Reshaping a Minibinder for the Phosphatase NudJ

A tyrosine on a strand of NudJ, a phosphatase from Gammaproteobacteria, marks the site considered here, with leucines, glutamates and a histidine nearby. Facing it is a helical minibinder of 64 residues. Nothing here is measured: every structure and outcome is a computed prediction.

Target sequence: MNQEASSPYTPHCTVATVVERQQRYLLVLEERNGRLLYNQPAGHLEAGESLIEAAARETLEETAWNVQIRAYLGVSLYRAPANGVTYVRHSFSGRAMGFEPERALDSGIVEAVWLDITEIEALRDHLASPLVYQDILRYRQDKLYPLEMADTYIAP

Starting binder sequence: SMIKAYLKFLRARLRSNILKLGKGRKKVKKQGYGTKEQEAAIALYEKQIVETHAEYKKWKALLQ

Modelled complex:
Amino acid sequence: MNQEASSPYTPHCTVATVVERQQRYLLVLEERNGRLLYNQPAGHLEAGESLIEAAARETLEETAWNVQIRAYLGVSLYRAPANGVTYVRHSFSGRAMGFEPERALDSGIVEAVWLDITEIEALRDHLASPLVYQDILRYRQDKLYPLEMADTYIAP
Amino acid sequence: SMIKAYLKFLRARLRSNILKLGKGRKKVKKQGYGTKEQEAAIALYEKQIVETHAEYKKWKALLQ
Repeated sequence: MNQEASSPYTPHCTVATVVERQQRYLLVLEERNGRLLYNQPAGHLEAGESLIEAAARETLEETAWNVQIRAYLGVSLYRAPANGVTYVRHSFSGRAMGFEPERALDSGIVEAVWLDITEIEALRDHLASPLVYQDILRYRQDKLYPLEMADTYIAP
Repeated sequence: SMIKAYLKFLRARLRSNILKLGKGRKKVKKQGYGTKEQEAAIALYEKQIVETHAEYKKWKALLQ
């Protein structure tokens, strides 16, 4: 009988941000593997940054909006069917602070757009994951936690 | 520029067709069946999304 897998389990650490303004939500239309899907601004944590810094950075890179991260929405373990990768996904809410209209968006981003909840519901089958809608519902239900729950520990 | 304006048009067309497709599929699911007209409209939106996406990629490459 073969033993356990030869390499350690290495899930991906990612961040995602709900940005609401006037009952509209900031989403991005992404092209991935020939498919067009709407997602919230999201991406991998990079070396040397906090989760909060990653959330603001990804939002700026993907949408050209500067955001102030305001609250923690929680962590989800999500296994993506398309690639078999498991994500430890930290979700935040943020407040739009300013727009950089001349900023080029990340490769693979077709557009960044503000959609209301009715439009998002219509796009349900075109969302990148069920967590996109779930995070928006958490935000609408005031299921918000202090940012200190997503703290960055610095060992002495 | 004219390329940037056309890309903006193509993005809006993509969004419009994706929204129409989503609404059409939701209505058919709620009914439990689709009429011939509803199924034809869904097929049309699917075709237009594929065509518009291909056109978008073609014109975006010219901007680079």

The binder meets the target mostly through its first helix, while its second helix adds His53, Tyr56 and Lys57. Each trial makes one or two swaps in the working design, meaning the best binder so far, and is compared with it.

1. Binder Arg15 forms a salt bridge with target Glu111 and rests on Val113, while binder His53 hydrogen-bonds to target Glu31 and touches Leu36. Do R15Q and H53S together favour binding or disfavour it? They strongly disfavour it, by prediction. The variant cannot be placed reliably on the target. Neutral glutamine cannot form a salt bridge and serine has little reach, so both helices may lose a foothold, though neither swap is tested alone. The starting design stays.

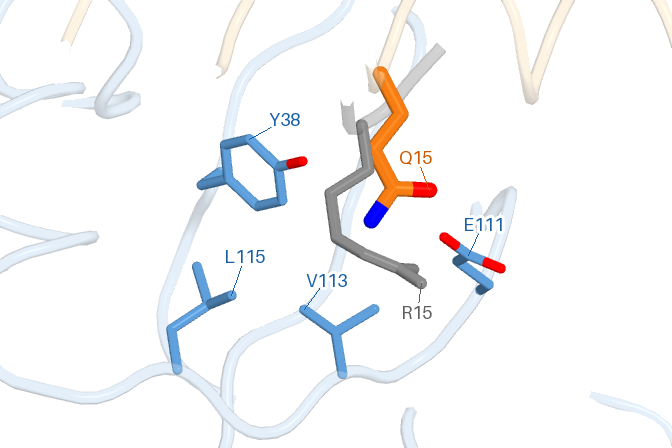
R15Q beside target Tyr38, Glu111, Val113 and Leu115, with the old side chain gray, the new one orange and target residues blue. Here and below, any dashes link polar atoms that lie close in one sampled model; the description keeps to bonds found in a majority of the models.

2. On the first helix, binder Ile18 lies against target Leu29, Tyr38, Leu123 and His126, and binder Arg25 grazes that histidine. Is the variant with I18F and R25K better, worse or tied? Better, in predicted binding. Binder Phe18 meets target Leu36, Tyr38, Leu123 and His126, binder Lys25 makes no lasting contact, and binder Leu14 gains target Leu29. The aromatic ring plausibly fills this largely hydrophobic patch more fully, although the pair shares the credit. Both swaps carry forward.

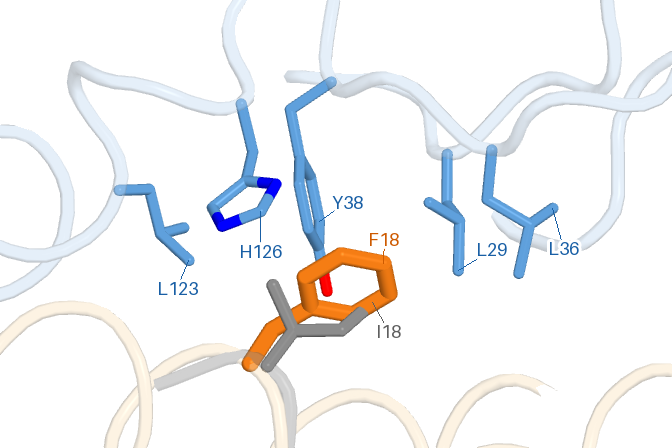
I18F among target Leu29, Leu36, Tyr38, Leu123 and His126.

3. Binder Leu14 covers target Leu29 and Leu36, one helical turn from where binder Phe18 meets the patch around target Tyr38. Do L14V and F18I leave binding better or worse than in the working design? Worse, as computed. Binder Val14 only brushes its two leucines and binder Ile18 lacks the contact with target Leu36, though binder Lys57 gains target Glu31. Two smaller, branched side chains probably leave the hydrophobic surface less well covered. Neither is kept.

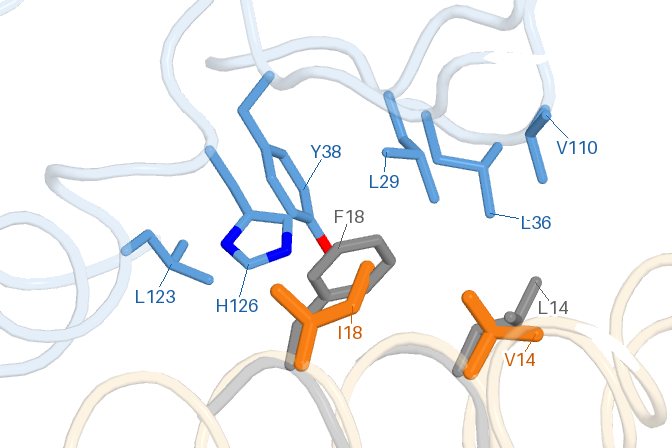
F18I and L14V with target Leu29, Leu36, Tyr38, Val110, Leu123 and His126.

4. Binder Lys23, further along the first helix, just reaches Ala122 on a target helix. Which direction does binding move with K23F? Upward, the prediction says. Binder Phe23 lies across target Thr118, Glu119 and Ala122, and binder Phe18 picks up target Leu29. Alanine's small side chain likely leaves room for a flat ring to settle against the helix and bury surface that a flexible, charged lysine does not. The swap joins the working design.

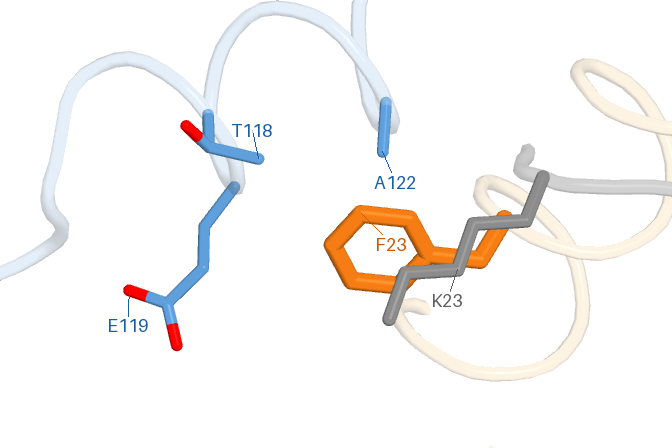
K23F beside target Thr118, Glu119 and Ala122.

5. Binder Phe18 now contacts target Leu29, Leu36, Tyr38 and His126, and binder Gly22 skims target Ala122. If F18Q and G22V go in, is the complex more or less stable? It is predicted to be much less stable, and no trustworthy bound arrangement emerges. A polar amide may suit the leucines poorly, and valine may crowd the target helix, but the two effects cannot be separated here. Both swaps are dropped.

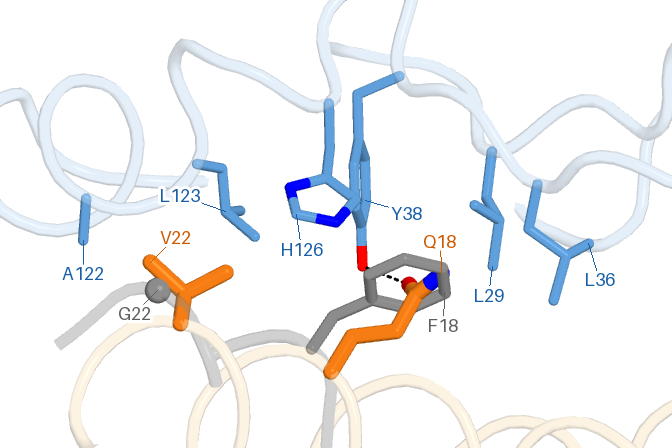
F18Q and G22V with target Leu29, Leu36, Tyr38, Ala122, Leu123 and His126.

6. F18M alone replaces the binder ring that sits against target Leu29, Leu36, Tyr38 and His126. Does it favour binding or disfavour it? Neither, it seems from the prediction. Binder Met18 keeps target Tyr38 and His126 but loses the leucines, so the contacts alone do not explain the tie. Perhaps a long, pliable hydrophobic chain fills the space adequately. The working design keeps Phe18.

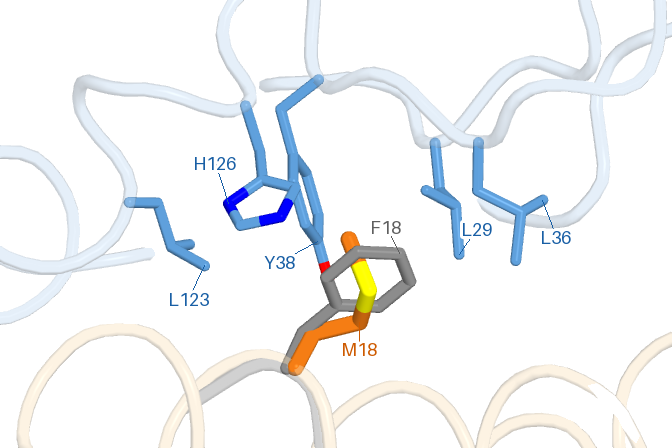
F18M among target Leu29, Leu36, Tyr38, Leu123 and His126.

7. Binder Arg11, on the first helix, leans on target Val110 and Glu111, and binder Phe23 spans target Thr118, Glu119 and Ala122. Which describes the variant with R11K and F23Y: better, worse or a tie? Worse, in modelled binding. Binder Lys11 keeps both neighbours and adds a hydrogen bond to the backbone of target Val110, whereas binder Tyr23 retains only target Ala122. The added hydroxyl may unseat the ring, though the lysine could also contribute. Neither swap stays.

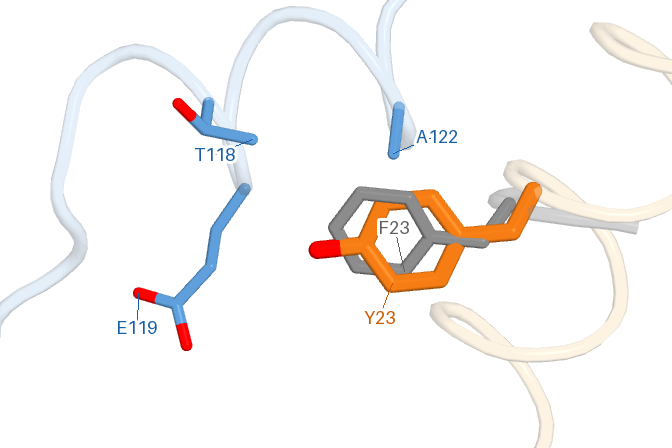
F23Y beside target Thr118, Glu119 and Ala122.

8. Binder Arg11 lies along target Val110 and Glu111, and binder His53 along target Glu31 and Leu36, all strand residues. Which way does binding move with R11N and H53I? Sharply downward, as predicted, leaving no dependable placement from which to read contacts. Isoleucine cannot offer a glutamate the polar partner that histidine can. This pair shares the loss of binder His53 with trial 1, which suggests that the histidine matters without proving it. The working design is unchanged.

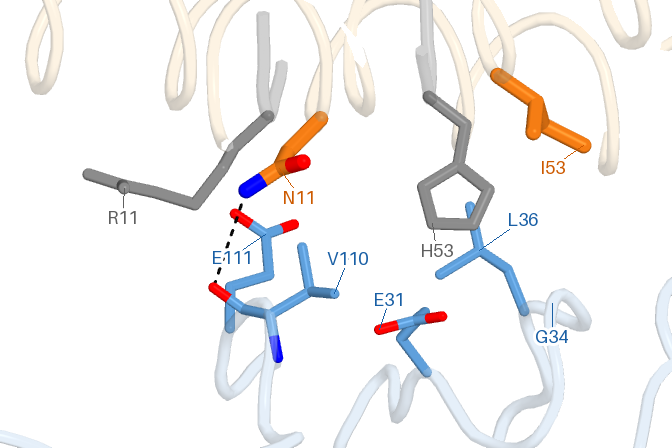
R11N and H53I with target Glu31, Gly34, Leu36, Val110 and Glu111.

9. Binder Arg11 still touches target Val110 and Glu111, while binder Lys26, late in the first helix, forms a salt bridge with target Glu121. With R11A and K26M, is the complex more or less stable? More stable, by computation. Binder Ala11 touches only target Glu111, against which binder Arg15 now also nestles, and binder Met26 rests on target Glu121 and Ala122. Nonpolar packing may outweigh an exposed salt bridge, or alanine may give binder Arg15 room. Both swaps carry forward.

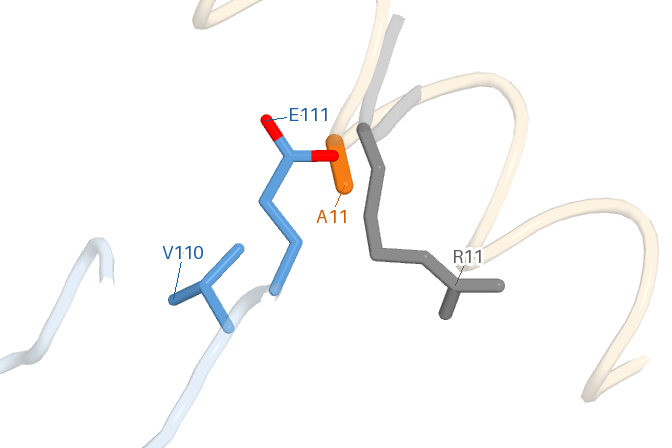
R11A beside target Val110 and Glu111.

10. Binder Ala11 contacts target Glu111, and binder Leu21 grazes His126 in a target loop. Do A11R and L21R favour binding or disfavour it? Neither, as far as the prediction shows. Binder Arg11 regains target Val110, and binder Arg21 makes a salt bridge with target Asp125 and a hydrogen bond to His126. Binder Phe18 adds target Leu123, while binder Arg15 loses its packing against target Glu111. The swaps may cancel, or exposed polar contacts may add little because water competes for them. Neither is adopted.

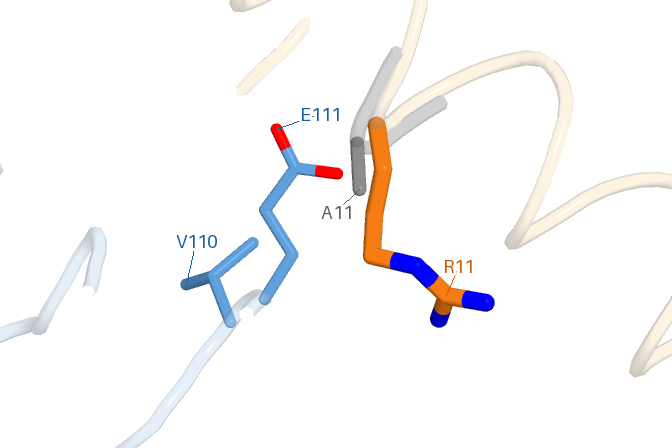
A11R beside target Val110 and Glu111.

11. F18S puts a small polar side chain where the binder's ring meets target Leu29, Leu36, Tyr38 and His126. Does that leave binding better or worse than in the working design? It is expected to be worse. Binder Ser18 makes only glancing contact with target Tyr38 and Leu123. Since this swap comes alone, it ties the loss to position 18, and beside the methionine result it suggests a need for hydrophobic bulk. Binder Phe18 stays.

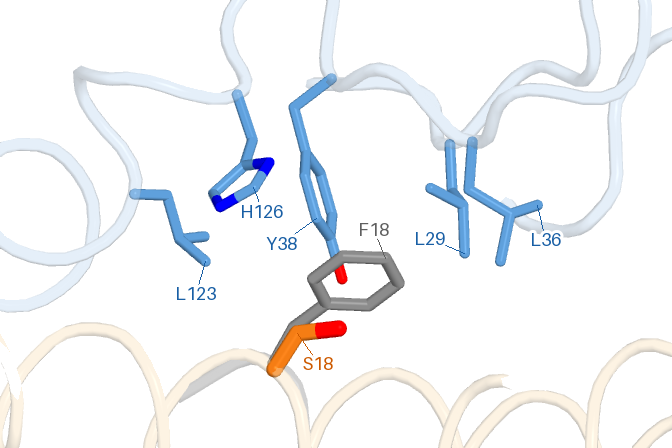
F18S among target Leu29, Leu36, Tyr38, Leu123 and His126.

12. Binder Gly22, which has no side chain, sits in light contact with target Ala122. Is the G22Y variant better, worse or tied? Far worse, in predicted binding. Binder Tyr22 presses on target Ala122, a contact that does not itself explain the drop. Most likely glycine lets the binder and target helices approach closely, and a bulky ring interferes. A position with little contact need not have room to spare. The glycine is retained.

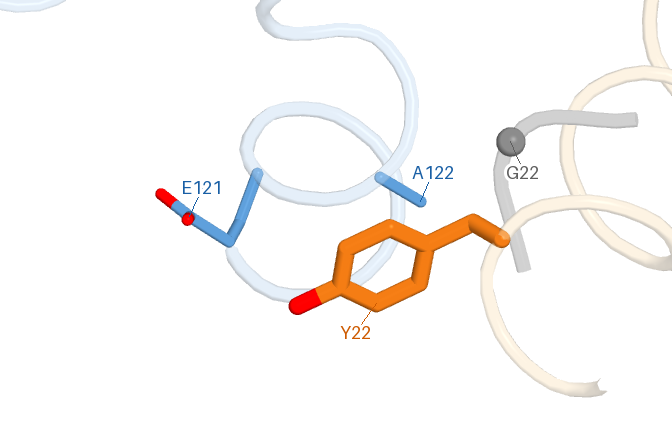
G22Y beside target Glu121 and Ala122.

13. Binder Leu21 lies at the edge of the interface, just within reach of target His126. Where does binding move with L21I? Nowhere much; the prediction stays about flat. Binder Ile21 has no consistent contact with the target, so the leucine's faint touch probably contributes little. That also fits the tie seen when arginine occupies this position in trial 10. The working design keeps Leu21.

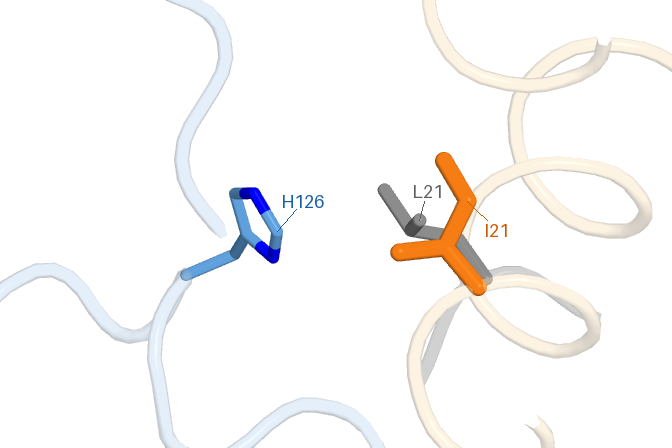
L21I beside target His126.

14. Binder Phe18 covers target Leu29, Leu36, Tyr38 and His126, with binder Gly22 a turn away near target Ala122. If F18L and G22N go in, is the complex more or less stable? Less stable, as modelled. Binder Leu18 holds only target Leu29 and His126, and binder Leu14 loses target Leu29. Binder Asn22 meets target Ala122 and hydrogen-bonds to His126. That bond apparently cannot offset thinner hydrophobic packing, crowding between the helices, or both. Both swaps are set aside.

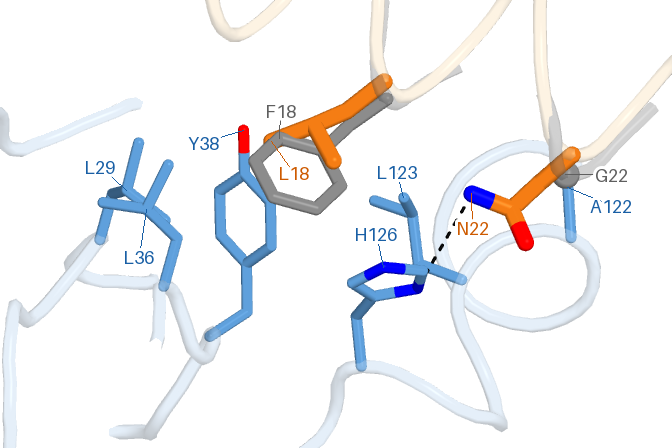
F18L and G22N with target Leu29, Leu36, Tyr38, Ala122, Leu123 and His126.

15. Binder Lys57, on the second helix, only brushes target Glu31 in the working design. Does K57H favour binding or disfavour it? Neither, it appears; computed binding is about equal. Binder His57 settles against target Glu31 and hydrogen-bonds to it, while binder Phe18 loses target Leu29. A polar gain at the rim may be balanced by a small loss at the centre. Binder Lys57 remains.

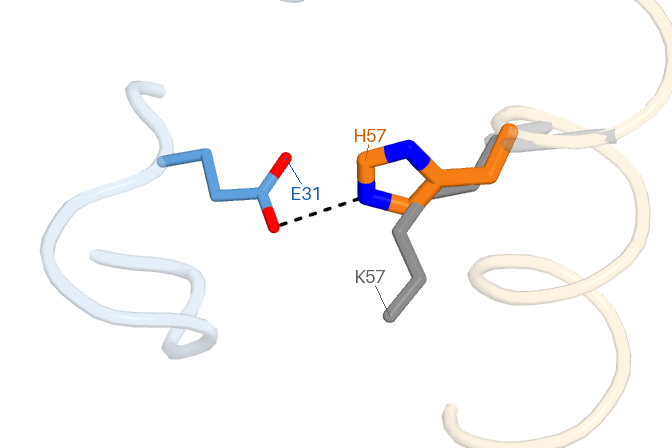
K57H beside target Glu31.

16. Binder Ala11 sits against target Glu111, and binder Gly22 lies close to target Ala122. Is the variant with A11D and G22W better, worse or a tie? Far worse, in predicted binding, and its position on the target is too uncertain to assign contacts. Aspartate may be repelled by the glutamate, and tryptophan probably fits no better than tyrosine does in trial 12. Their separate shares are unknown, and neither is kept.

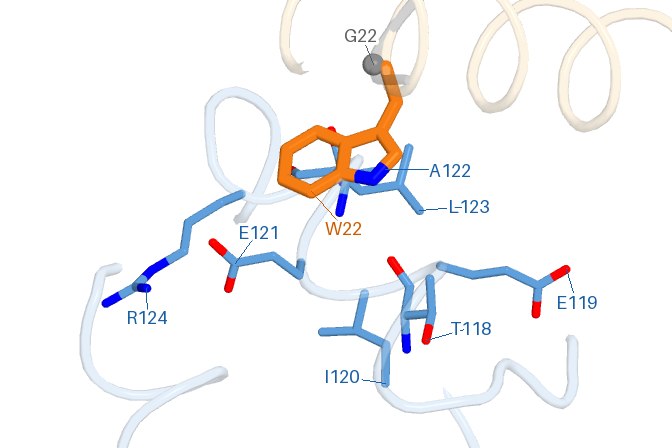
G22W, with the variant laid onto the earlier design's pose, beside the target stretch from Thr118 to Arg124.

The best design overall is the one from trial 9, carrying R11A, I18F, K23F, R25K and K26M. It is predicted to bind far better than the start, and its interface is modelled with confidence.

Final binder sequence: SMIKAYLKFLAARLRSNFLKLGFGKMKVKKQGYGTKEQEAAIALYEKQIVETHAEYKKWKALLQ

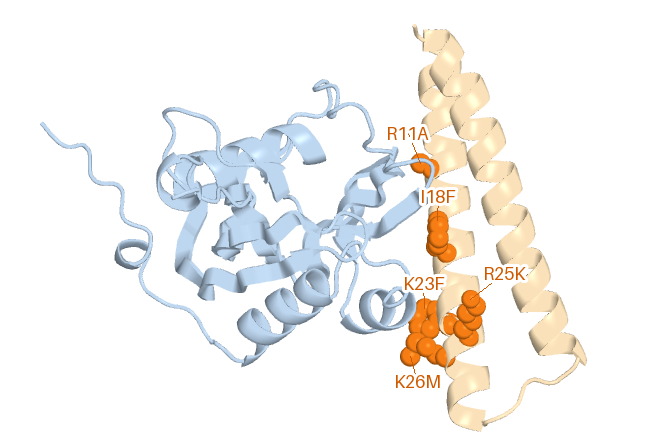
The whole final complex, with the target pale blue, the binder pale orange and the side chains that differ from the start as orange spheres.

Against this target, the predictions favour a hydrophobic stripe along the binder's first helix. Position 18 calls for a large nonpolar side chain over target Leu29, Leu36, Tyr38 and His126, with phenylalanine and methionine about equal and binder Leu14 alongside. Binder Phe23 suits the target helix around Ala122 and is the one gain traced to a single swap. Binder Leu19 and Met26 also cover that helix, although the benefit of Met26 is seen only together with binder Ala11.

Around the stripe, the favoured designs keep binder Arg15 paired with target Glu111, binder His53 against target Glu31 and Leu36, and binder Tyr56 on target Val110. The evidence for the first two comes from paired swaps, and the tyrosine is never varied. Extra polar contacts from binder positions 21 and 57 bring no clear predicted gain. The predictions argue against a small polar residue at binder position 18 and, less certainly, a shorter side chain at 14, tyrosine at 23 or an acid at 11. They strongly disfavour bulk at position 22, where every replacement tried for glycine belongs to a variant that fares worse.